# Residue replacements in a minibinder against a GST N-terminal domain-containing protein

The target was a bacterial GST N-terminal domain-containing protein.

Target sequence: MTIDLYYWPTPNGWKVSIMLEETETPYNLIPVNITAGDQFQPEYLKISPNNKMPAIVDPNGPNGNPISIFESGAILLYLAEKTSSFIPENPSDRYTVIQWLMFQMGGLGPMLGQAHHFRQYAPEKIPYAIERYTNEASRLYGVLNGNPI

Starting binder sequence: GLSEKEYREVMALIILAMLQNNPKADESTIKEAVRKLAKGEISVEELAEEVFSEEEVKILLGFEKRIKKL

Here is the predicted structure of the unmutated complex.
Amino acid sequence: MTIDLYYWPTPNGWKVSIMLEETETPYNLIPVNITAGDQFQPEYLKISPNNKMPAIVDPNGPNGNPISIFESGAILLYLAEKTSSFIPENPSDRYTVIQWLMFQMGGLGPMLGQAHHFRQYAPEKIPYAIERYTNEASRLYGVLNGNPI
Amino acid sequence: GLSEKEYREVMALIILAMLQNNPKADESTIKEAVRKLAKGEISVEELAEEVFSEEEVKILLGFEKRIKKL
Repeated sequence: MTIDLYYWPTPNGWKVSIMLEETETPYNLIPVNITAGDQFQPEYLKISPNNKMPAIVDPNGPNGNPISIFESGAILLYLAEKTSSFIPENPSDRYTVIQWLMFQMGGLGPMLGQAHHFRQYAPEKIPYAIERYTNEASRLYGVLNGNPI
Repeated sequence: GLSEKEYREVMALIILAMLQNNPKADESTIKEAVRKLAKGEISVEELAEEVFSEEEVKILLGFEKRIKKL
């Protein structure tokens, strides 16, 4: 039985597909077309209640039981454990990797997305929103660069 | 400290997160470049200069130095 990857071509989806390919883990790619509203179908919501991609179903999960997982970060941690890759065994190094994973999941990814949305897609310019999210994006870039402000 | 494979995978993760700010990224090109980075077939600089602004490249190279020291 092969892992099912519920997918749309976005950077979050690419994180999971690249890891599956890198670990040589067989998978079935199942498109969830967000422009058609497929993410809201009841069968998908059972797997991904947040109506987002990616999500997986592994028929050979813990104790040989099926498991479904949503959130790209959770999927990466699951696959790392299953394949003994990506995540170091040494506890100090392990949490170094996990802290940067959580940083991108909760900070860098969402806040860059918000900054981009208000600069580029918002139906009108809202100066406070643009400034707020641009400042947060700059702060997060400073953390990456090693010069936090 | 992180192995070379482990740090490259962290770099790939950050690069993919930063693409949230780049709506014109071509899927097949980016996936292949990130896959090559994870395998050590190209450098962070090579990937970043094709996709990101000068400021973003500088940020990524700074992060690479930081994570390599761990």

All structures and binding outcomes described here were computational predictions, and none was measured.

## 1. E6P+V34A

The double replacement E6P+V34A ranked far below the starting binder, which remained the working design. Binder Glu6, in helix 1, had rested against target Pro88, and binder Val34, in helix 2, against target Ile18. The variant could not be placed reliably. Proline may have disturbed the helix and alanine may have left a gap, but their effects were not separated.

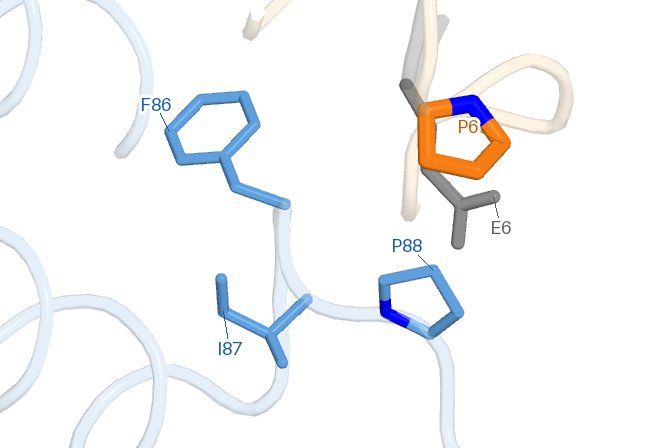
E6P near target Phe86, Ile87 and Pro88, with the old side chain gray, the new one orange and target residues blue. Only one of the repeated predictions is pictured each time, with dashes for its possible hydrogen bonds; the text counts only contacts that most of the models share.

## 2. V10N

V10N came out far behind in the prediction. Binder Val10, in helix 1, had packed against target Val97, whereas asparagine only grazed that residue and target Phe86. Elsewhere, contacts with target Pro11 and Trp14 were lost. A polar amide probably suited this hydrophobic patch poorly.

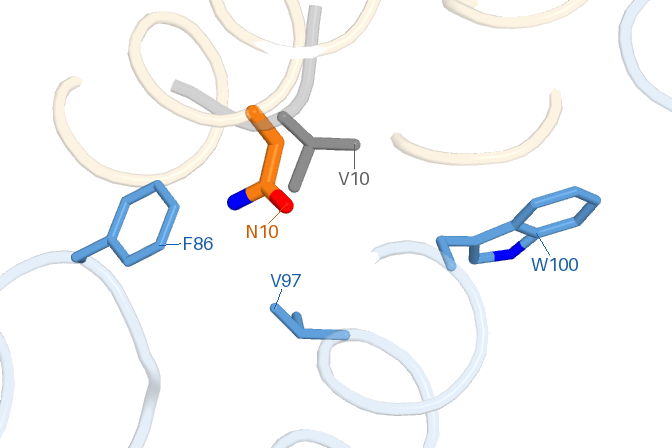
V10N beside target Phe86, Val97 and Trp100.

## 3. I67Y

I67Y was markedly inferior by the score. Binder Ile67, in helix 4, had made only marginal contact with target Trp100, and the tyrosine variant gave no dependable binding geometry. So slight an original contact did not explain the size of the drop.

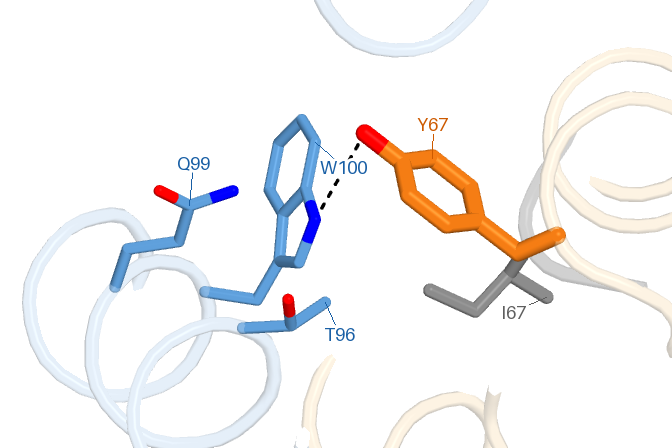
I67Y with target Thr96, Gln99 and Trp100.

## 4. M18Y

With M18Y, the design ranked much lower. Binder Met18, in helix 1, had lain against target Tyr141, and the new complex could not be modelled with confidence. A rigid aromatic ring may not have fitted where flexible methionine did.

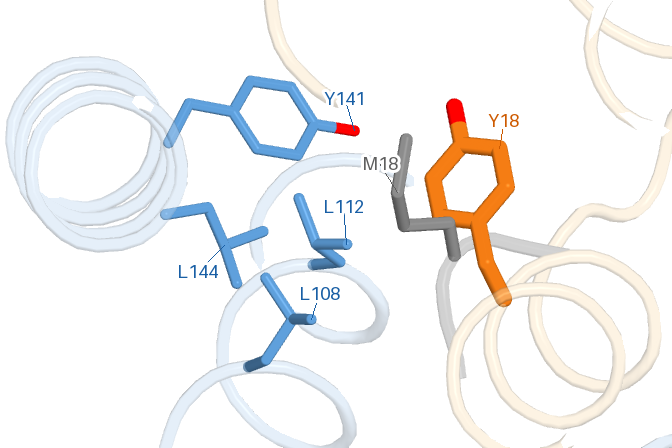
M18Y overlaid on the earlier pose, with target Leu108, Leu112, Tyr141 and Leu144.

## 5. L13Y

L13Y came out behind the working design. Binder Leu13, in helix 1, had contacted target Lys15, Leu101 and Gln104. Tyrosine kept the last two, exchanged Lys15 for target Trp100, and hydrogen-bonded to the backbone of target Val97 and Leu101. The new bonds perhaps failed to repay the cost of accommodating a larger, more polar side chain.

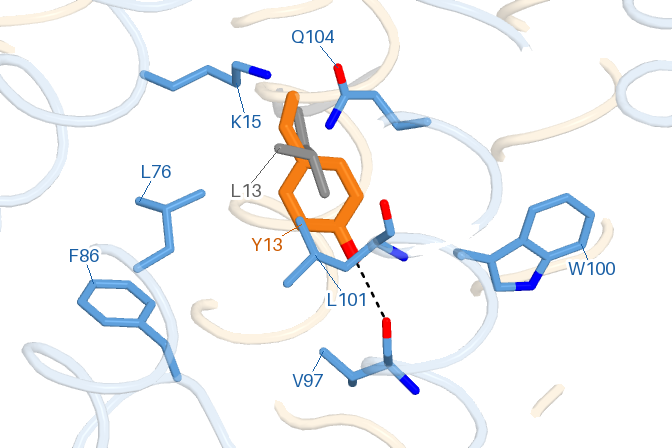
L13Y among target Lys15, Val97, Trp100, Leu101 and Gln104.

## 6. L13R+I30V

The prediction put L13R+I30V far behind. Binder Ile30, in helix 2, had leaned on target Trp14, but neither that contact nor those of binder Leu13 could be followed in the uncertain new model. A penalty for burying arginine would agree with the tyrosine result, although the shorter valine could also have contributed.

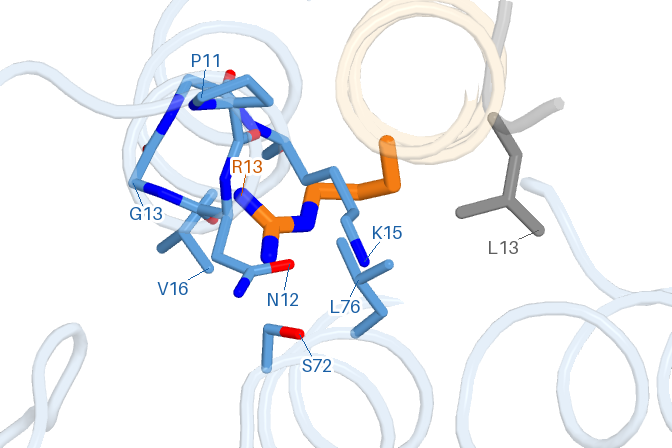
L13R overlaid on the earlier pose, near target Pro11, Trp14, Lys15 and Leu76.

## 7. E6R

E6R ranked far lower than the working design, still the starting binder. The contact of binder Glu6 with target Pro88 gave way to an uncertain placement of the whole binder. Both designs lacking this glutamate fared badly, suggesting that it mattered here, although its packing contact did not reveal why.

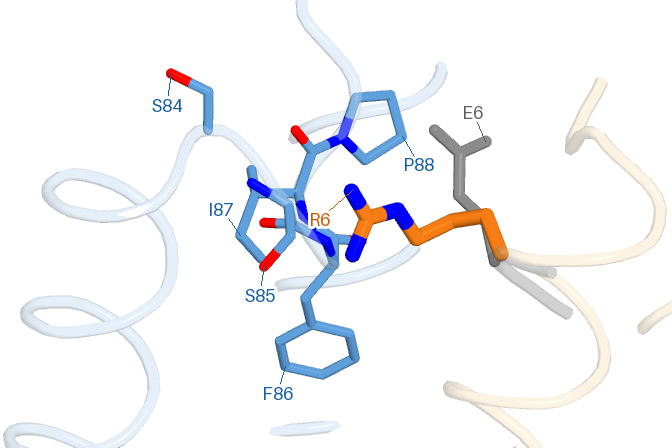
E6R overlaid on the earlier pose, beside target Ser85, Phe86, Ile87 and Pro88.

## 8. N22E+I59V

N22E+I59V came out far ahead and became the working design. Binder Asn22, in a loop, had lacked a steady partner, and glutamate only brushed target His116 and Tyr121. In helix 4, binder Val59 kept isoleucine's contacts with target Tyr141 and Leu144 and added target Asn145.

The binder also shifted. Its Glu9 hydrogen-bonded to the backbone of target Phe86, its Ala12 met the same residue, and its Val10 reached target Pro88, while its Gly1, Leu2 and Glu6 lost earlier contacts. This reseating may have underlain the gain, which could not be assigned to either replacement alone.

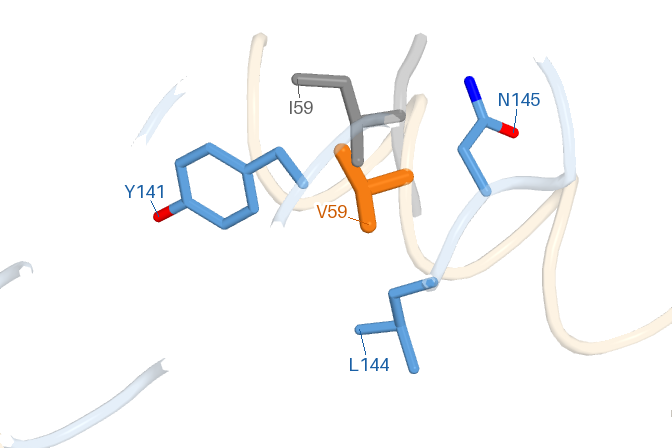
I59V with target Tyr141, Leu144 and Asn145.

## 9. I14M

I14M ranked higher and was carried forward. In the shifted helix 1, binder Ile14 had rested on target Trp100, whereas methionine lay against target Leu101. Binder Leu16 gained contacts with target Lys15 and Leu76, although binder Glu56 lost its hydrogen bond to target Tyr141. The unbranched side chain possibly let the helix settle better on this hydrophobic surface.

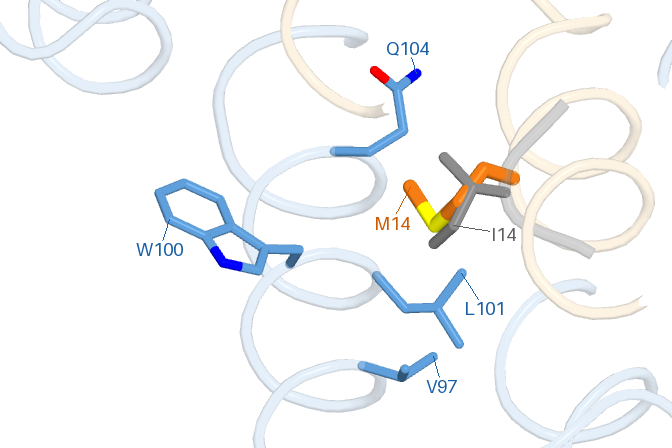
I14M among target Val97, Trp100, Leu101 and Gln104.

## 10. R35L

By the score, R35L was greatly inferior. Binder Arg35, in helix 2, had packed against target Glu22, but leucine scarcely reached target Ile18, Glu21 and Glu22. The binder moved, recovering some starting contacts while losing hydrogen bonds to the backbone of target Phe86 and Glu89. A long, positive side chain probably matched this acidic edge better.

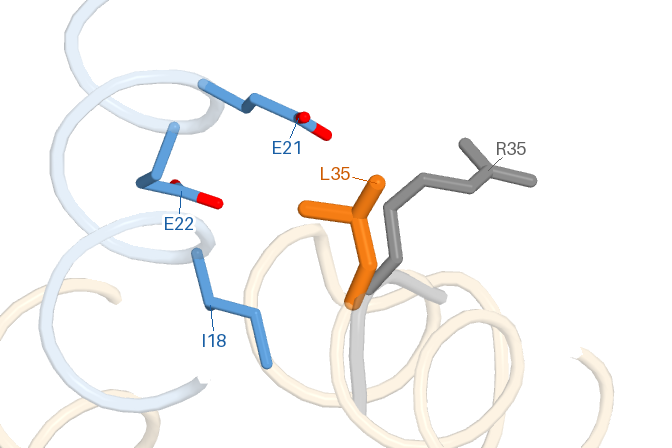
R35L near target Ile18, Glu21 and Glu22, with the old binder overlaid on the new pose.

## 11. K31L

K31L fell far behind the working design. Binder Lys31, in helix 2, had contacted target Ile18 and Glu21, whereas leucine sat against target Trp14 and Ile18. Again the binder shifted and lost its hydrogen bonds to the backbone of target Phe86 and Glu89. Positive charge near the target's glutamates may have helped hold the pose.

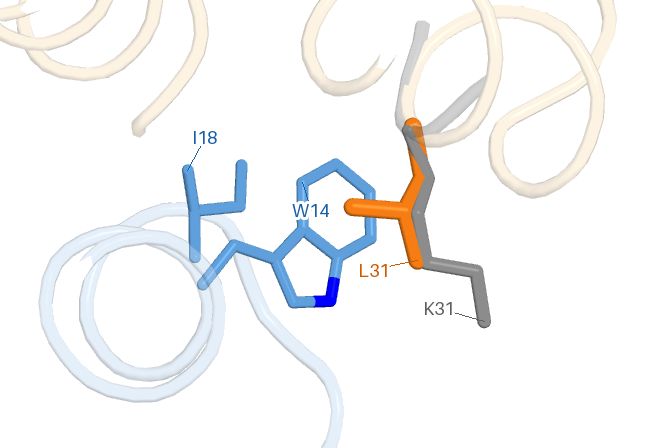
K31L near target Trp14 and Ile18, with the old binder overlaid on the new pose.

## 12. A38R

A38R was superior by the score and joined the working design. Binder Ala38, in helix 2, had hardly reached target Glu22. Arginine formed a salt bridge with that glutamate, hydrogen-bonded to its backbone and packed against target Phe86. Binder Gln20 also gained a hydrogen bond to target Gln104, while binder Arg35 lost its contact with target Glu22. Arginine's reach and charge plausibly anchored this edge.

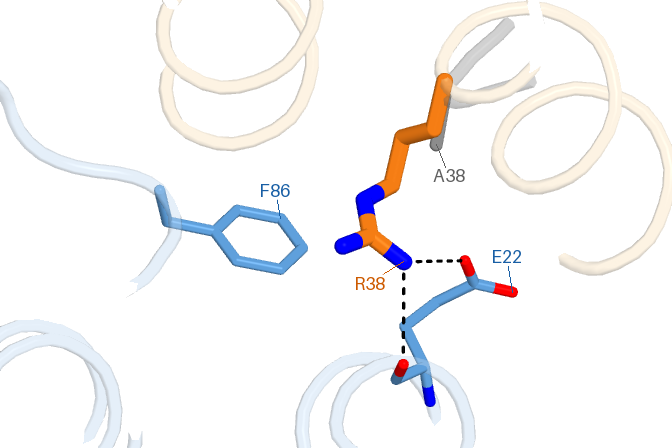
A38R with target Glu22 and Phe86.

## 13. K31L

Repeated with binder Arg38 present, K31L left the ranking about level and was not retained. Binder Lys31 had by then contacted only target Ile18, and leucine touched target Ile18, Glu21 and Glu22. The contrast with design 11 suggested that the lysine became dispensable once the new arginine engaged the acidic patch.

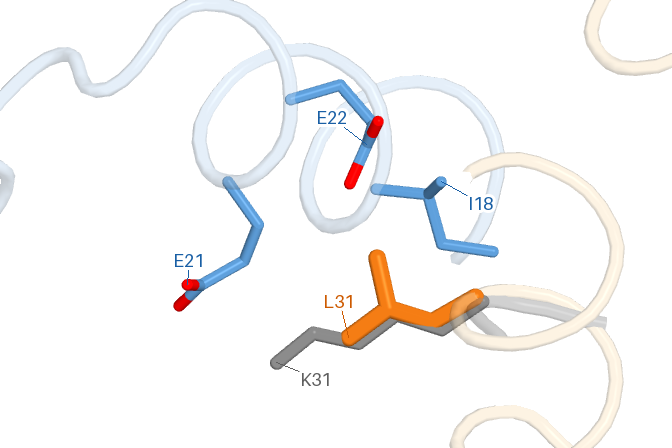
K31L beside target Ile18, Glu21 and Glu22.

## 14. G62A

G62A ranked about the same, so the working design stayed unchanged. In helix 4, alanine turned the glancing contacts of binder Gly62 with target Leu144 and Asn145 into closer packing. Binder Glu22 gained a hydrogen bond to target Tyr121, but binder Phe63 lost contact with target Phe103. These changes may have offset one another.

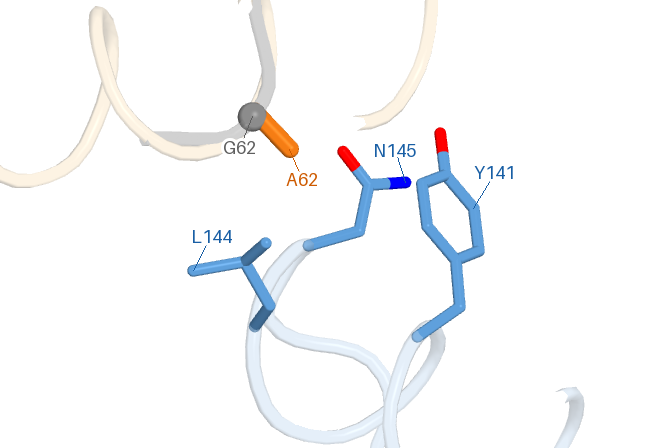
G62A with target Tyr141, Leu144 and Asn145.

## 15. V10T

V10T came out roughly even and was not adopted. Binder Val10 had contacted target Pro88 and Val97, and threonine kept only the latter. Its valine-like branching may explain why it was tolerated when asparagine was not, although the two were tried in different working designs.

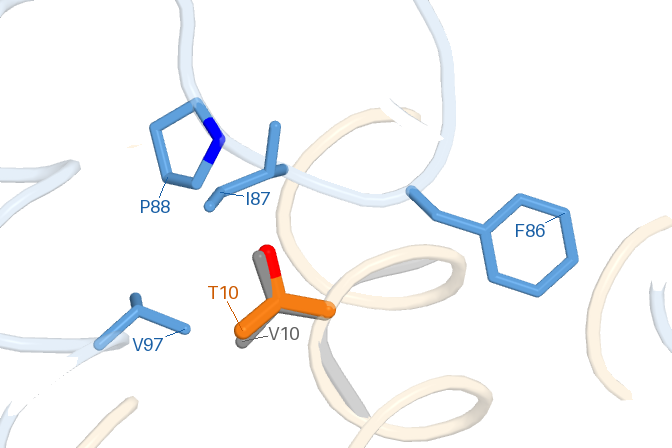
V10T beside target Phe86, Ile87, Pro88 and Val97.

## 16. F63Y

The prediction showed little difference for F63Y, which was not carried forward. Like binder Phe63 in helix 4, tyrosine packed against target Trp100, Phe103, Gln104 and Leu144. It added a hydrogen bond to target Gln104 while binder Asn21 lost one to the same residue, an exchange that apparently brought no net benefit.

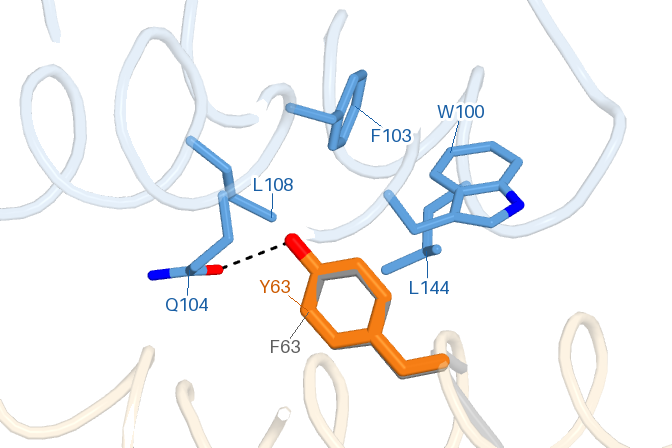
F63Y among target Trp100, Phe103, Gln104, Leu108 and Leu144.

## Final design and preferences of the target

The best design carried I14M+N22E+A38R+I59V. It ranked far above the starting binder, and its interface was predicted with confidence.

Final binder sequence: GLSEKEYREVMALMILAMLQNEPKADESTIKEAVRKLRKGEISVEELAEEVFSEEEVKVLLGFEKRIKKL

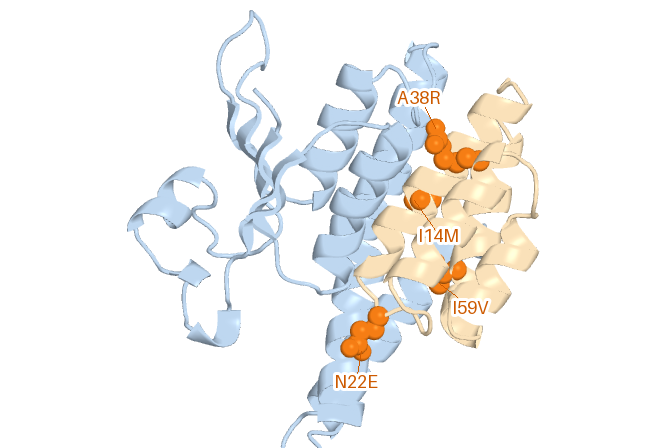
The final complex, with the target pale blue, the binder pale orange and side chains differing from the start as orange spheres.

The predictions favored aliphatic side chains along binder helix 1, where Val10, Leu13, Met14, Leu16 and Leu19 covered a surface including target Trp14, Leu76, Phe86, Val97, Trp100 and Leu101. Binder Glu9 hydrogen-bonded to the backbone of target Phe86, and binder Gln20 and Asn21 to target Gln104. In helix 4, either phenylalanine or tyrosine suited binder position 63, against target Trp100, Phe103 and Leu144. Binder Val59, favored together with binder Glu22, met target Leu108 and Tyr141, and binder Arg66 bonded to the backbone of target Val143 and Leu144.

On binder helix 2, the favored arrangement placed hydrophobic Ile30 and Val34 against target Ile18 and long, positive side chains toward target Glu21 and Glu22, most clearly binder Arg38.

Within the binder, the predictions disfavored tyrosine at positions 13, 18 and 67, asparagine at 10, arginine at 6, and leucine at 31 or 35 in the absence of Arg38. Proline at 6 and arginine at 13 were also suspect, although each was tried only alongside another replacement. Extra hydrogen bonds or packing alone did not ensure a higher rank.